The target was a DUF6894 domain-containing protein from Rhizobium.

Target sequence: MERLEMGSALPTYYFHIKHADHIVLDPDGEMFLDLNAAREEAGEALRELVGRAILSNQKELPQAIEIRDVHGHLAAEVHIDAAIPQIAHRKRDR

Starting nanobody, numbered sequentially rather than by an antibody scheme: EVQLVESGGGLVQPGRSLTLSCAASGRAFRFGEYGWYRQAPGKQRELVAAIQLTDTDYADSVKGRFTISRDNAKNSIYLQMNSLRPEDTALYYCARFRFDGGGENYWGQGTQVTVSS

Computed backbone of the complex, before any changes:
């Protein structure tokens, strides 16, 4: 088994926040263990942004986070429906 | 879990400056809303400054003197306090706002700032 190359680095992903009519760009990015770790973090980030928008009574909610690599290629996208699934228990009681 | 640890408080003379730091943990640090609150003896805790992404907001009493900032590489929130006055004397708390609506913010333990001759 060959050892990992010394030049390998953890992937950096950028979380761009998608709204209905615009995108808020992530200028910093963040290093992650892998894409799955980035997807989980993007889900949490979207929950934070949507939750705050709801509590602030904003008309527009963030709809998704685009996860792009350092080359600008879309690696994944986390939608509001996936990050905040309808919780059957709380929604059904209404 | 979110944990917040403040530092940088102390005793300073009026007109001097201090920088408070807040080391934050928890997922999605870069997208959370954070704030500095203060509580003077006999008063209610009040918001001093808040930041989310690049948006900042300040209490009127500190505008032009205090600056909130964030260093995403260090998972840290800062409060630069310039031109300090005796009325800025308080216990300063770092907080992370909760979106669930039912609970308190996540709070740090606080750091004391005393402005006195």
């Amino acid at each position: 088994m060959e050892r990992l190359e010394m030049g390998s680095a953890l992937p950096t992903y950028y979380f761009h926040i998608k709204h209905a009519d615009h995108i808020v760009l992530d200028p910093d990015g963040e290093m992650f263990l892998d894409l799955n770790a980035a997807r989980e973090e993007a889900g949490e980030a979207l929950r934070e942004l949507v939750g705050r928008a709801i509590l602030s009574n904003q008309k527009e909610l963030p709809q998704a986070i685009e996860i792009r690599d350092v080359h600008g290629h879309l690696a994944a996208e986390v939608h509001i429906d996936a990050a905040i699934p309808q919780i059957a228990h709380r929604k059904r009681d209404r | 879990e979110v944990q917040l640890v403040e530092s940088g408080g102390g005793l300073v003379q009026p007109g001097r400056s201090l920088t408070l730091s807040c080391a934050a943990s928890g997922r999605a640090f870069r997208f959370g809303e954070y704030g500095w609150y203060r509580q003077a003896p006999g008063k209610q805790r009040e918001l001093v400054a808040a930041i989310q992404l690049t948006d900042t907001d300040y209490a009127d009493s500190v505008k032009g003197r205090f600056t909130i900032s964030r260093d995403n590489a260090k998972n840290s929130i800062y409060l630069q306090m310039n031109s300090l006055r005796p009325e800025d004397t308080a216990l300063y708390y770092c907080a992370r706002f909760r979106f669930d609506g039912g609970g308190e913010n996540y709070w740090g333990q606080g750091t004391q700032v005393t402005v006195s001759s």

All structures and binding outcomes here were computed, and none was checked by experiment.

The first step made F29K in CDR1 of the starting nanobody, which served as the initial reference. Binder F29 only grazed target E41. The mutation was predicted to impair binding, and the variant could not be placed on the target with confidence. So light a contact did not explain the loss, though the phenylalanine may have helped hold the loop in shape.

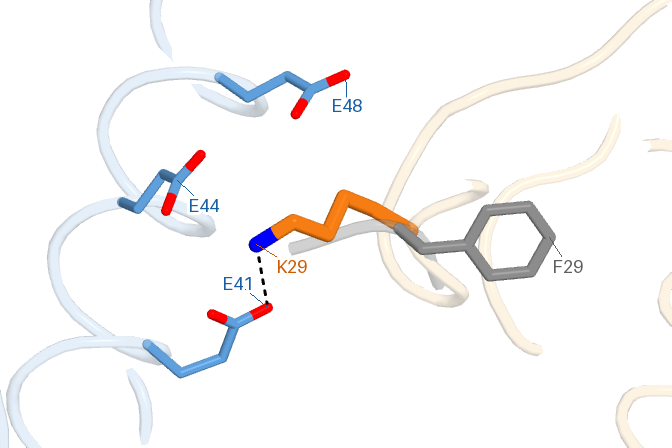
F29K, with the old side chain in gray, the new one in orange, and target E41, E44 and E48 in blue. In every panel, a dashed line is a polar contact in that particular model; the text goes by what most predictions agree on, which may be fewer bonds.

F29N replaced the same phenylalanine, at the edge of target E41, with a small neutral amide. Predicted binding was reduced, again without a reliable complex to inspect. Since charged and neutral polar residues both fell short, the position probably benefited from hydrophobic or aromatic bulk. F29 stayed.

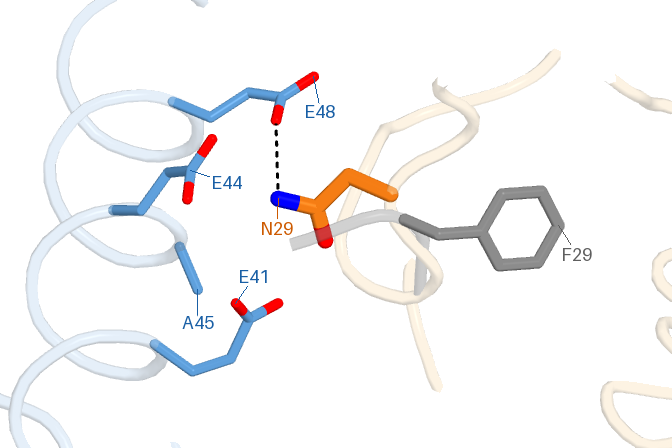
F29N, shown with target E41, E44, A45 and E48.

In CDR3, R96K changed an arginine that formed a salt bridge with E48 on the target's helix. This was predicted to be harmless but brought no gain, so the reference kept R96. The lysine made the same salt bridge, suggesting that a positive charge within reach of the glutamate mattered more than the shape of the group carrying it.

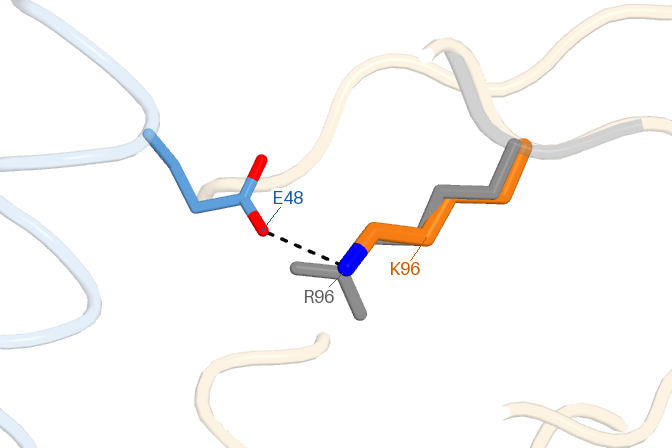
R96K beside target E48.

The next step was R27Y in CDR1. Binder R27 formed salt bridges with target E40 and E41, and it also lay against E40 and hydrogen-bonded to its backbone. The mutation was computed to be unfavorable and was dropped. No dependable binding geometry emerged, but a likely cause was the loss of charge, since tyrosine can donate a hydrogen bond to a glutamate but cannot form an ion pair with it.

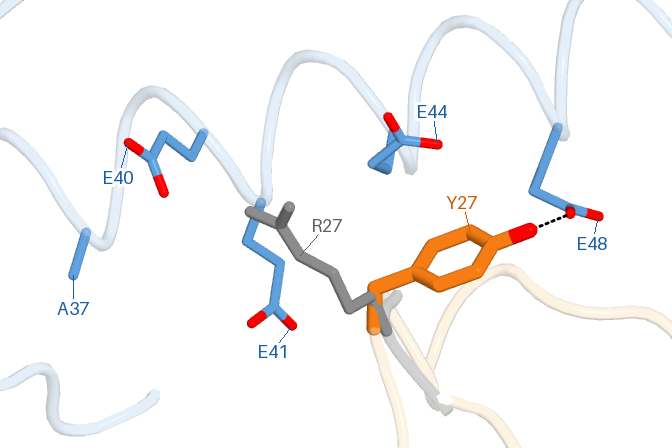
R27Y with target A37, E40, E41, E44 and E48.

G101M put a long, flexible hydrophobic side chain into CDR3, where the glycine had no consistent contact with the target. Predicted binding was unchanged, and the reference stayed as it was. The methionine found no lasting partner either, so the position seemed to lie outside the working interface.

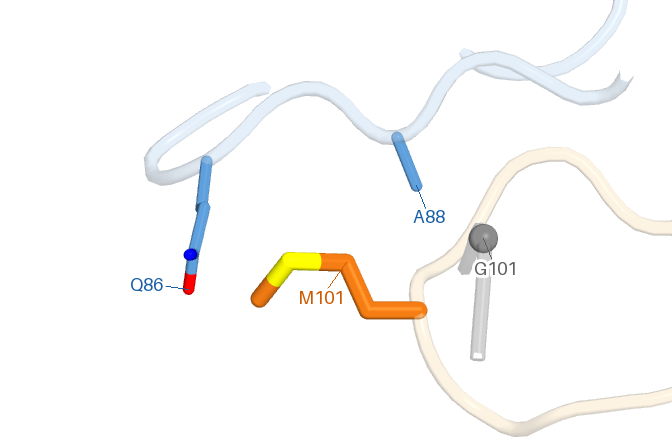
G101M with target Q86 and A88, the old binder overlaid on the new pose.

G101S gave that same unengaged glycine a small polar side chain. It was computed to be neutral and was not adopted. The serine made no stable contact. Nearby, binder F99 picked up packing against target L55, evidently too little to shift the outcome.

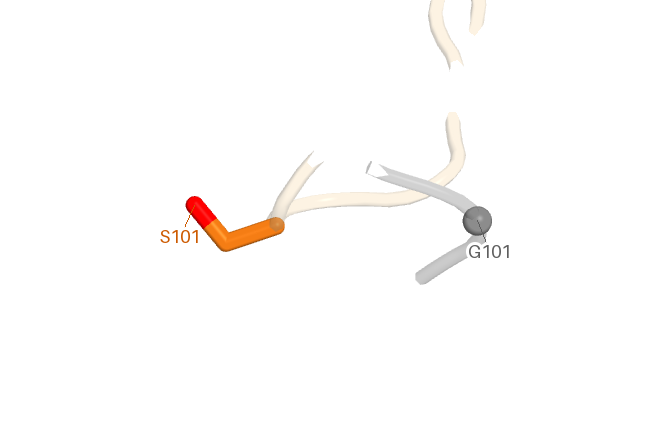
G101S, with the old binder overlaid on the new pose and no target residue near enough to draw.

With G101L, the glycine, still free of target contacts, became a branched hydrophobic residue. Predicted binding stayed about the same, and G101 was retained. The leucine did not engage the target, although binder F99 gained contacts with target R52 and L55. Three different side chains had now made little difference, which pointed to a tolerant position.

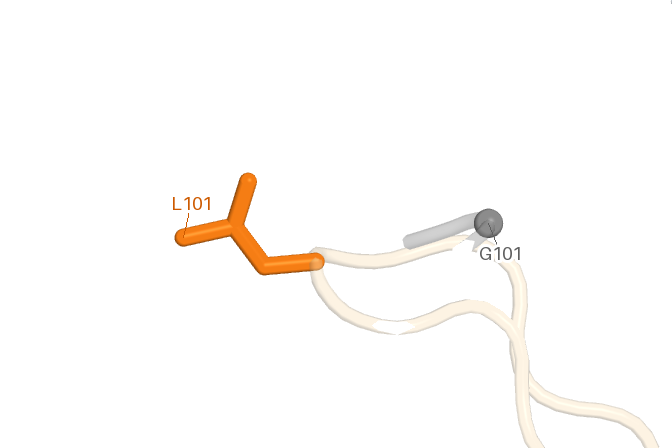
G101L, with the old binder superposed on the new pose and no target residue in drawing range.

Also in CDR3, F97P replaced a ring that rested against target R52. The mutation was predicted to be harmful, and the binding mode became uncertain. Proline removed the aromatic surface, restricted the backbone and took away an amide hydrogen, so either lost packing or a distorted loop could have been responsible. The reference kept F97.

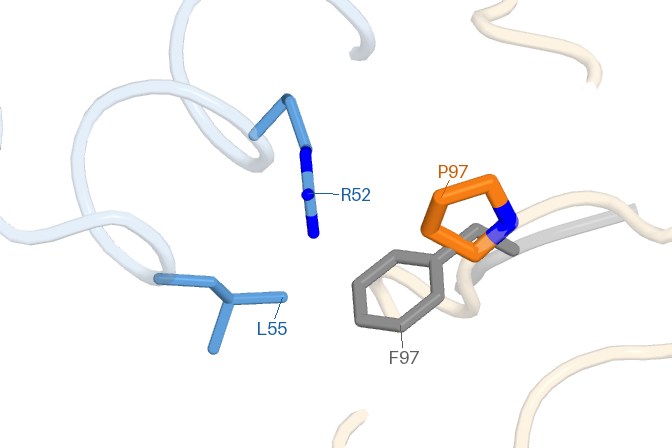
F97P with target R52 and L55.

G32A added a methyl group in CDR1, where the glycine made only glancing contact with target E48. Predicted binding was greatly improved, and this variant became the reference. The alanine packed against E48, plausibly filling a small gap beside the helix. Because alanine allows fewer backbone conformations than glycine, it may also have steadied the loop between binder F31 and E33, both of which contacted the target.

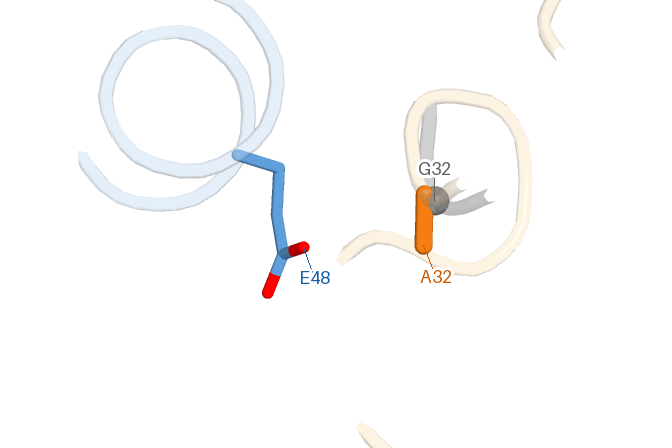
G32A next to target E48.

On that background, Q52F changed a CDR2 glutamine that lay against target R52. It was predicted to improve binding and was carried forward with A32 as the new reference. Binder F52 packed against both target L49 and R52, a setting that probably suited a ring able to cover a leucine and lie along an arginine.

The surrounding contacts shifted as well. Binder F99 gained target R52 and L55 while leaving R47, and binder L53 eased away from target L49. Binder A32 no longer packed against target E48, a reason for caution in attributing its benefit to that contact alone.

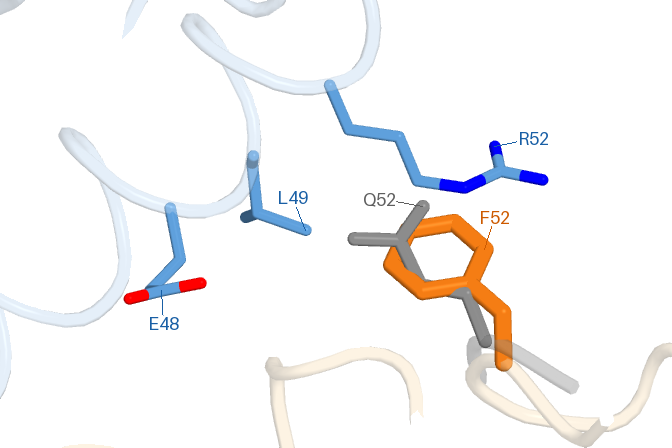
Q52F with target E48, L49 and R52.

A28Y came next, in CDR1. The alanine sat against target E44 and A45, and its backbone hydrogen-bonded to target E41. The mutation was computed to be strongly unfavorable, leaving no trustworthy model of the complex, and A28 stayed. With the binder backbone so close to the helix, there was probably room for a methyl group but not for a tyrosine ring.

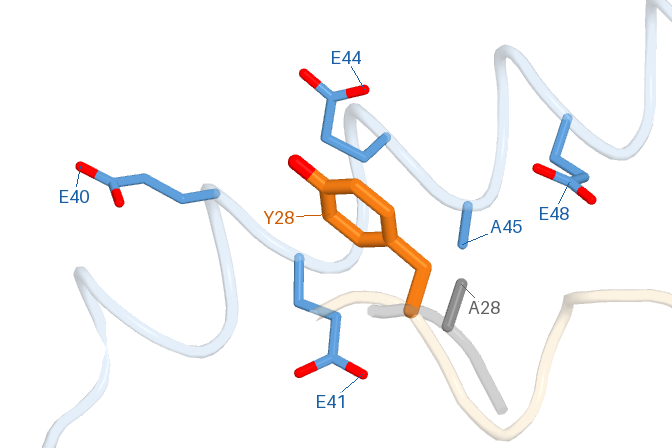
A28Y among target E40, E41, E44, A45 and E48.

L53F enlarged a CDR2 leucine that by now only brushed target I17 and L49. Predicted binding was reduced, so the reference was unchanged. The phenylalanine did pack against L49, and binder R27 recovered packing and a salt bridge with target E40, which the reference no longer had. These gains did not explain the result, and they showed that added contacts need not mean a better design.

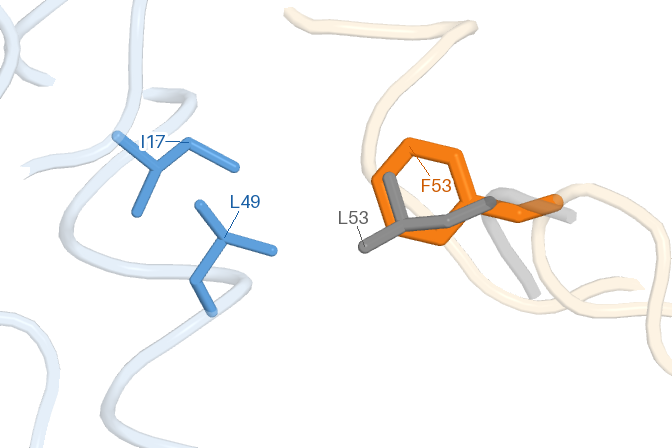
L53F near target I17 and L49.

F52D exchanged the binder ring covering target L49 and R52 for a short acidic side chain. This was predicted to impair binding severely, and no convincing bound arrangement was found. Aspartate might have seemed a natural partner for the arginine, but it offered little packing surface and would have put a charge beside a leucine. The order of phenylalanine, then glutamine, then aspartate suggested that reach and nonpolar surface counted most here. F52 was kept.

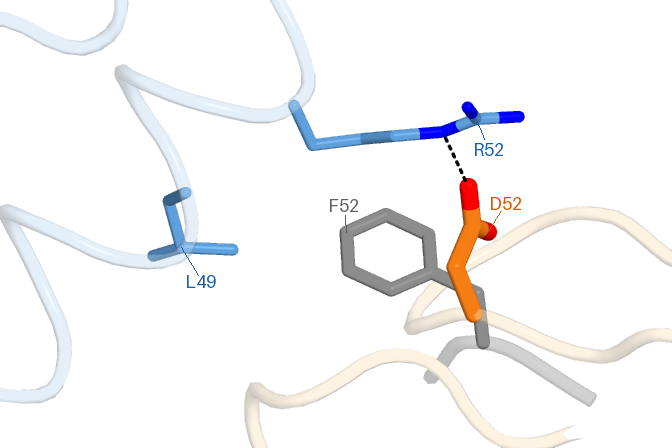
F52D with target L49 and R52.

R27W revisited the CDR1 arginine, which in this reference formed a salt bridge with target E41 and leaned on target E44. The mutation was predicted to be harmful and was set aside. Tryptophan preserved the packing against E44 but lost the salt bridge. Together with the earlier tyrosine, it implied that aromatic bulk was a poor substitute for positive charge along this acidic stretch of helix.

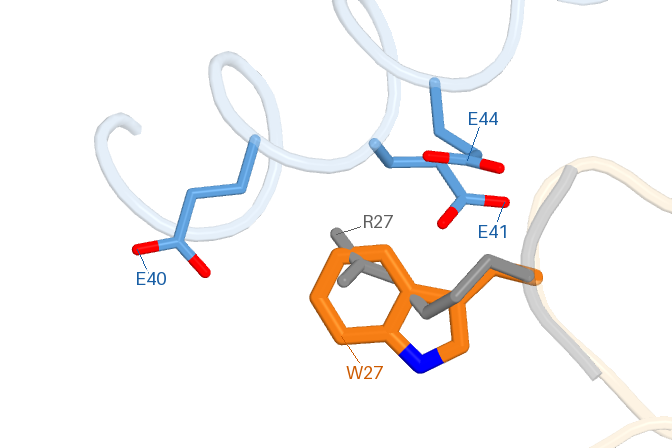
R27W alongside target E40, E41 and E44.

R30Y altered another CDR1 arginine, one that made salt bridges to D26 and E30 in a target loop. Predicted binding fell sharply, and R30 remained. The variant's placement was too uncertain for its contacts to be read. A neutral tyrosine could not have replaced either ion pair, so the mutation probably removed an anchor on that loop.

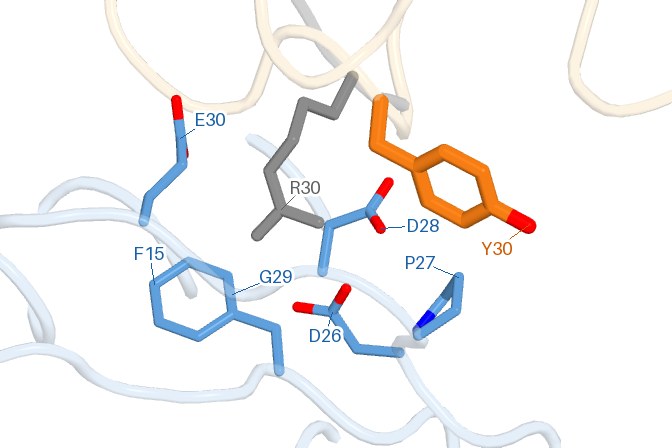
R30Y with target F15 and the loop from D26 to E30.

The following step, F31I, changed the CDR1 phenylalanine that nestled among target F15 and I17, on a strand, and A45 and L49, on the helix. It was computed to be highly unfavorable, gave no reliable pose and was not kept. Isoleucine is hydrophobic too, but it is shorter and branches close to the backbone, so it probably could not span this patch as the flat ring did.

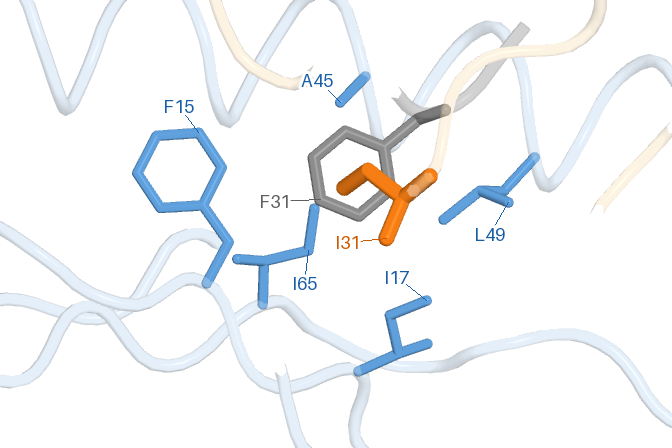
F31I among target F15, I17, A45, L49 and I65.

F31D put a carboxylate in place of the same ring, which contacted target F15, I17, A45 and L49. Predicted binding was greatly reduced, the complex could not be modelled with confidence, and the reference kept F31. Aspartate likely shared isoleucine's lack of reach and carried the further cost of burying a charge among nonpolar side chains.

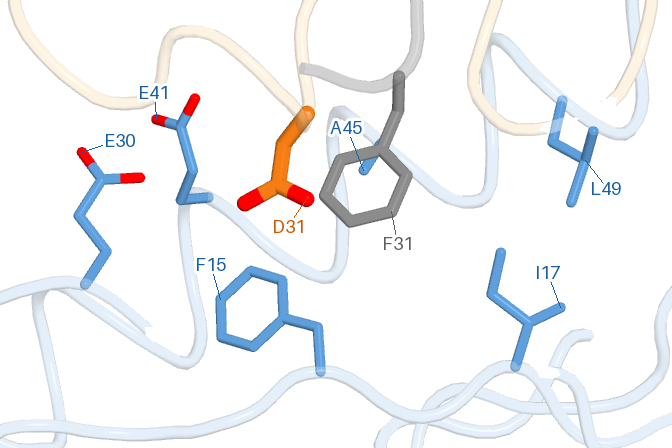
F31D with target F15, I17, E30, E41, A45 and L49.

The best design in the series was the starting nanobody with G32A and Q52F. Its predicted binding was greatly improved over the start, and its interface was modelled with confidence.

Final sequence: EVQLVESGGGLVQPGRSLTLSCAASGRAFRFAEYGWYRQAPGKQRELVAAIFLTDTDYADSVKGRFTISRDNAKNSIYLQMNSLRPEDTALYYCARFRFDGGGENYWGQGTQVTVSS

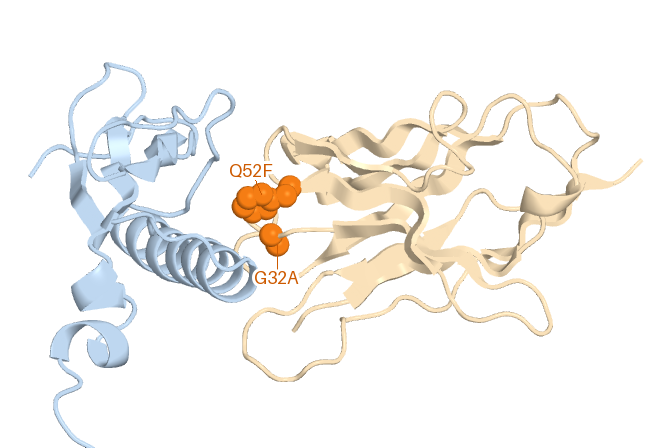
The whole final complex, with the target in pale blue, the binder in pale orange, and the side chains from G32A and Q52F as orange spheres.

For this target, the predictions favored a binder that combined aromatic packing with positive charges facing the surrounding acidic residues. CDR1 carried much of the interface. Phenylalanine was preferred at binder position 31, against target F15, I17, A45 and L49, and also at position 52 in CDR2, against target L49 and R52. Arginine was preferred at binder position 30 for target D26 and E30, and at position 27 for target E41, while either arginine or lysine served at position 96 opposite target E48. Close to the helix, alanine did much better than tyrosine at binder position 28 and than glycine at position 32.

The final model also paired binder E33 with target R52, hydrogen-bonded the binder's framework N72 to target D28, and laid binder F99 across target G51, R52 and L55, although no mutation tested those three positions. Binder position 101 was indifferent to the substitutions tried. The predictions argued against trading the CDR1 arginines for aromatics, putting polar residues at binder position 29, smaller or acidic ones at 31 or 52, phenylalanine at 53, or proline at 97.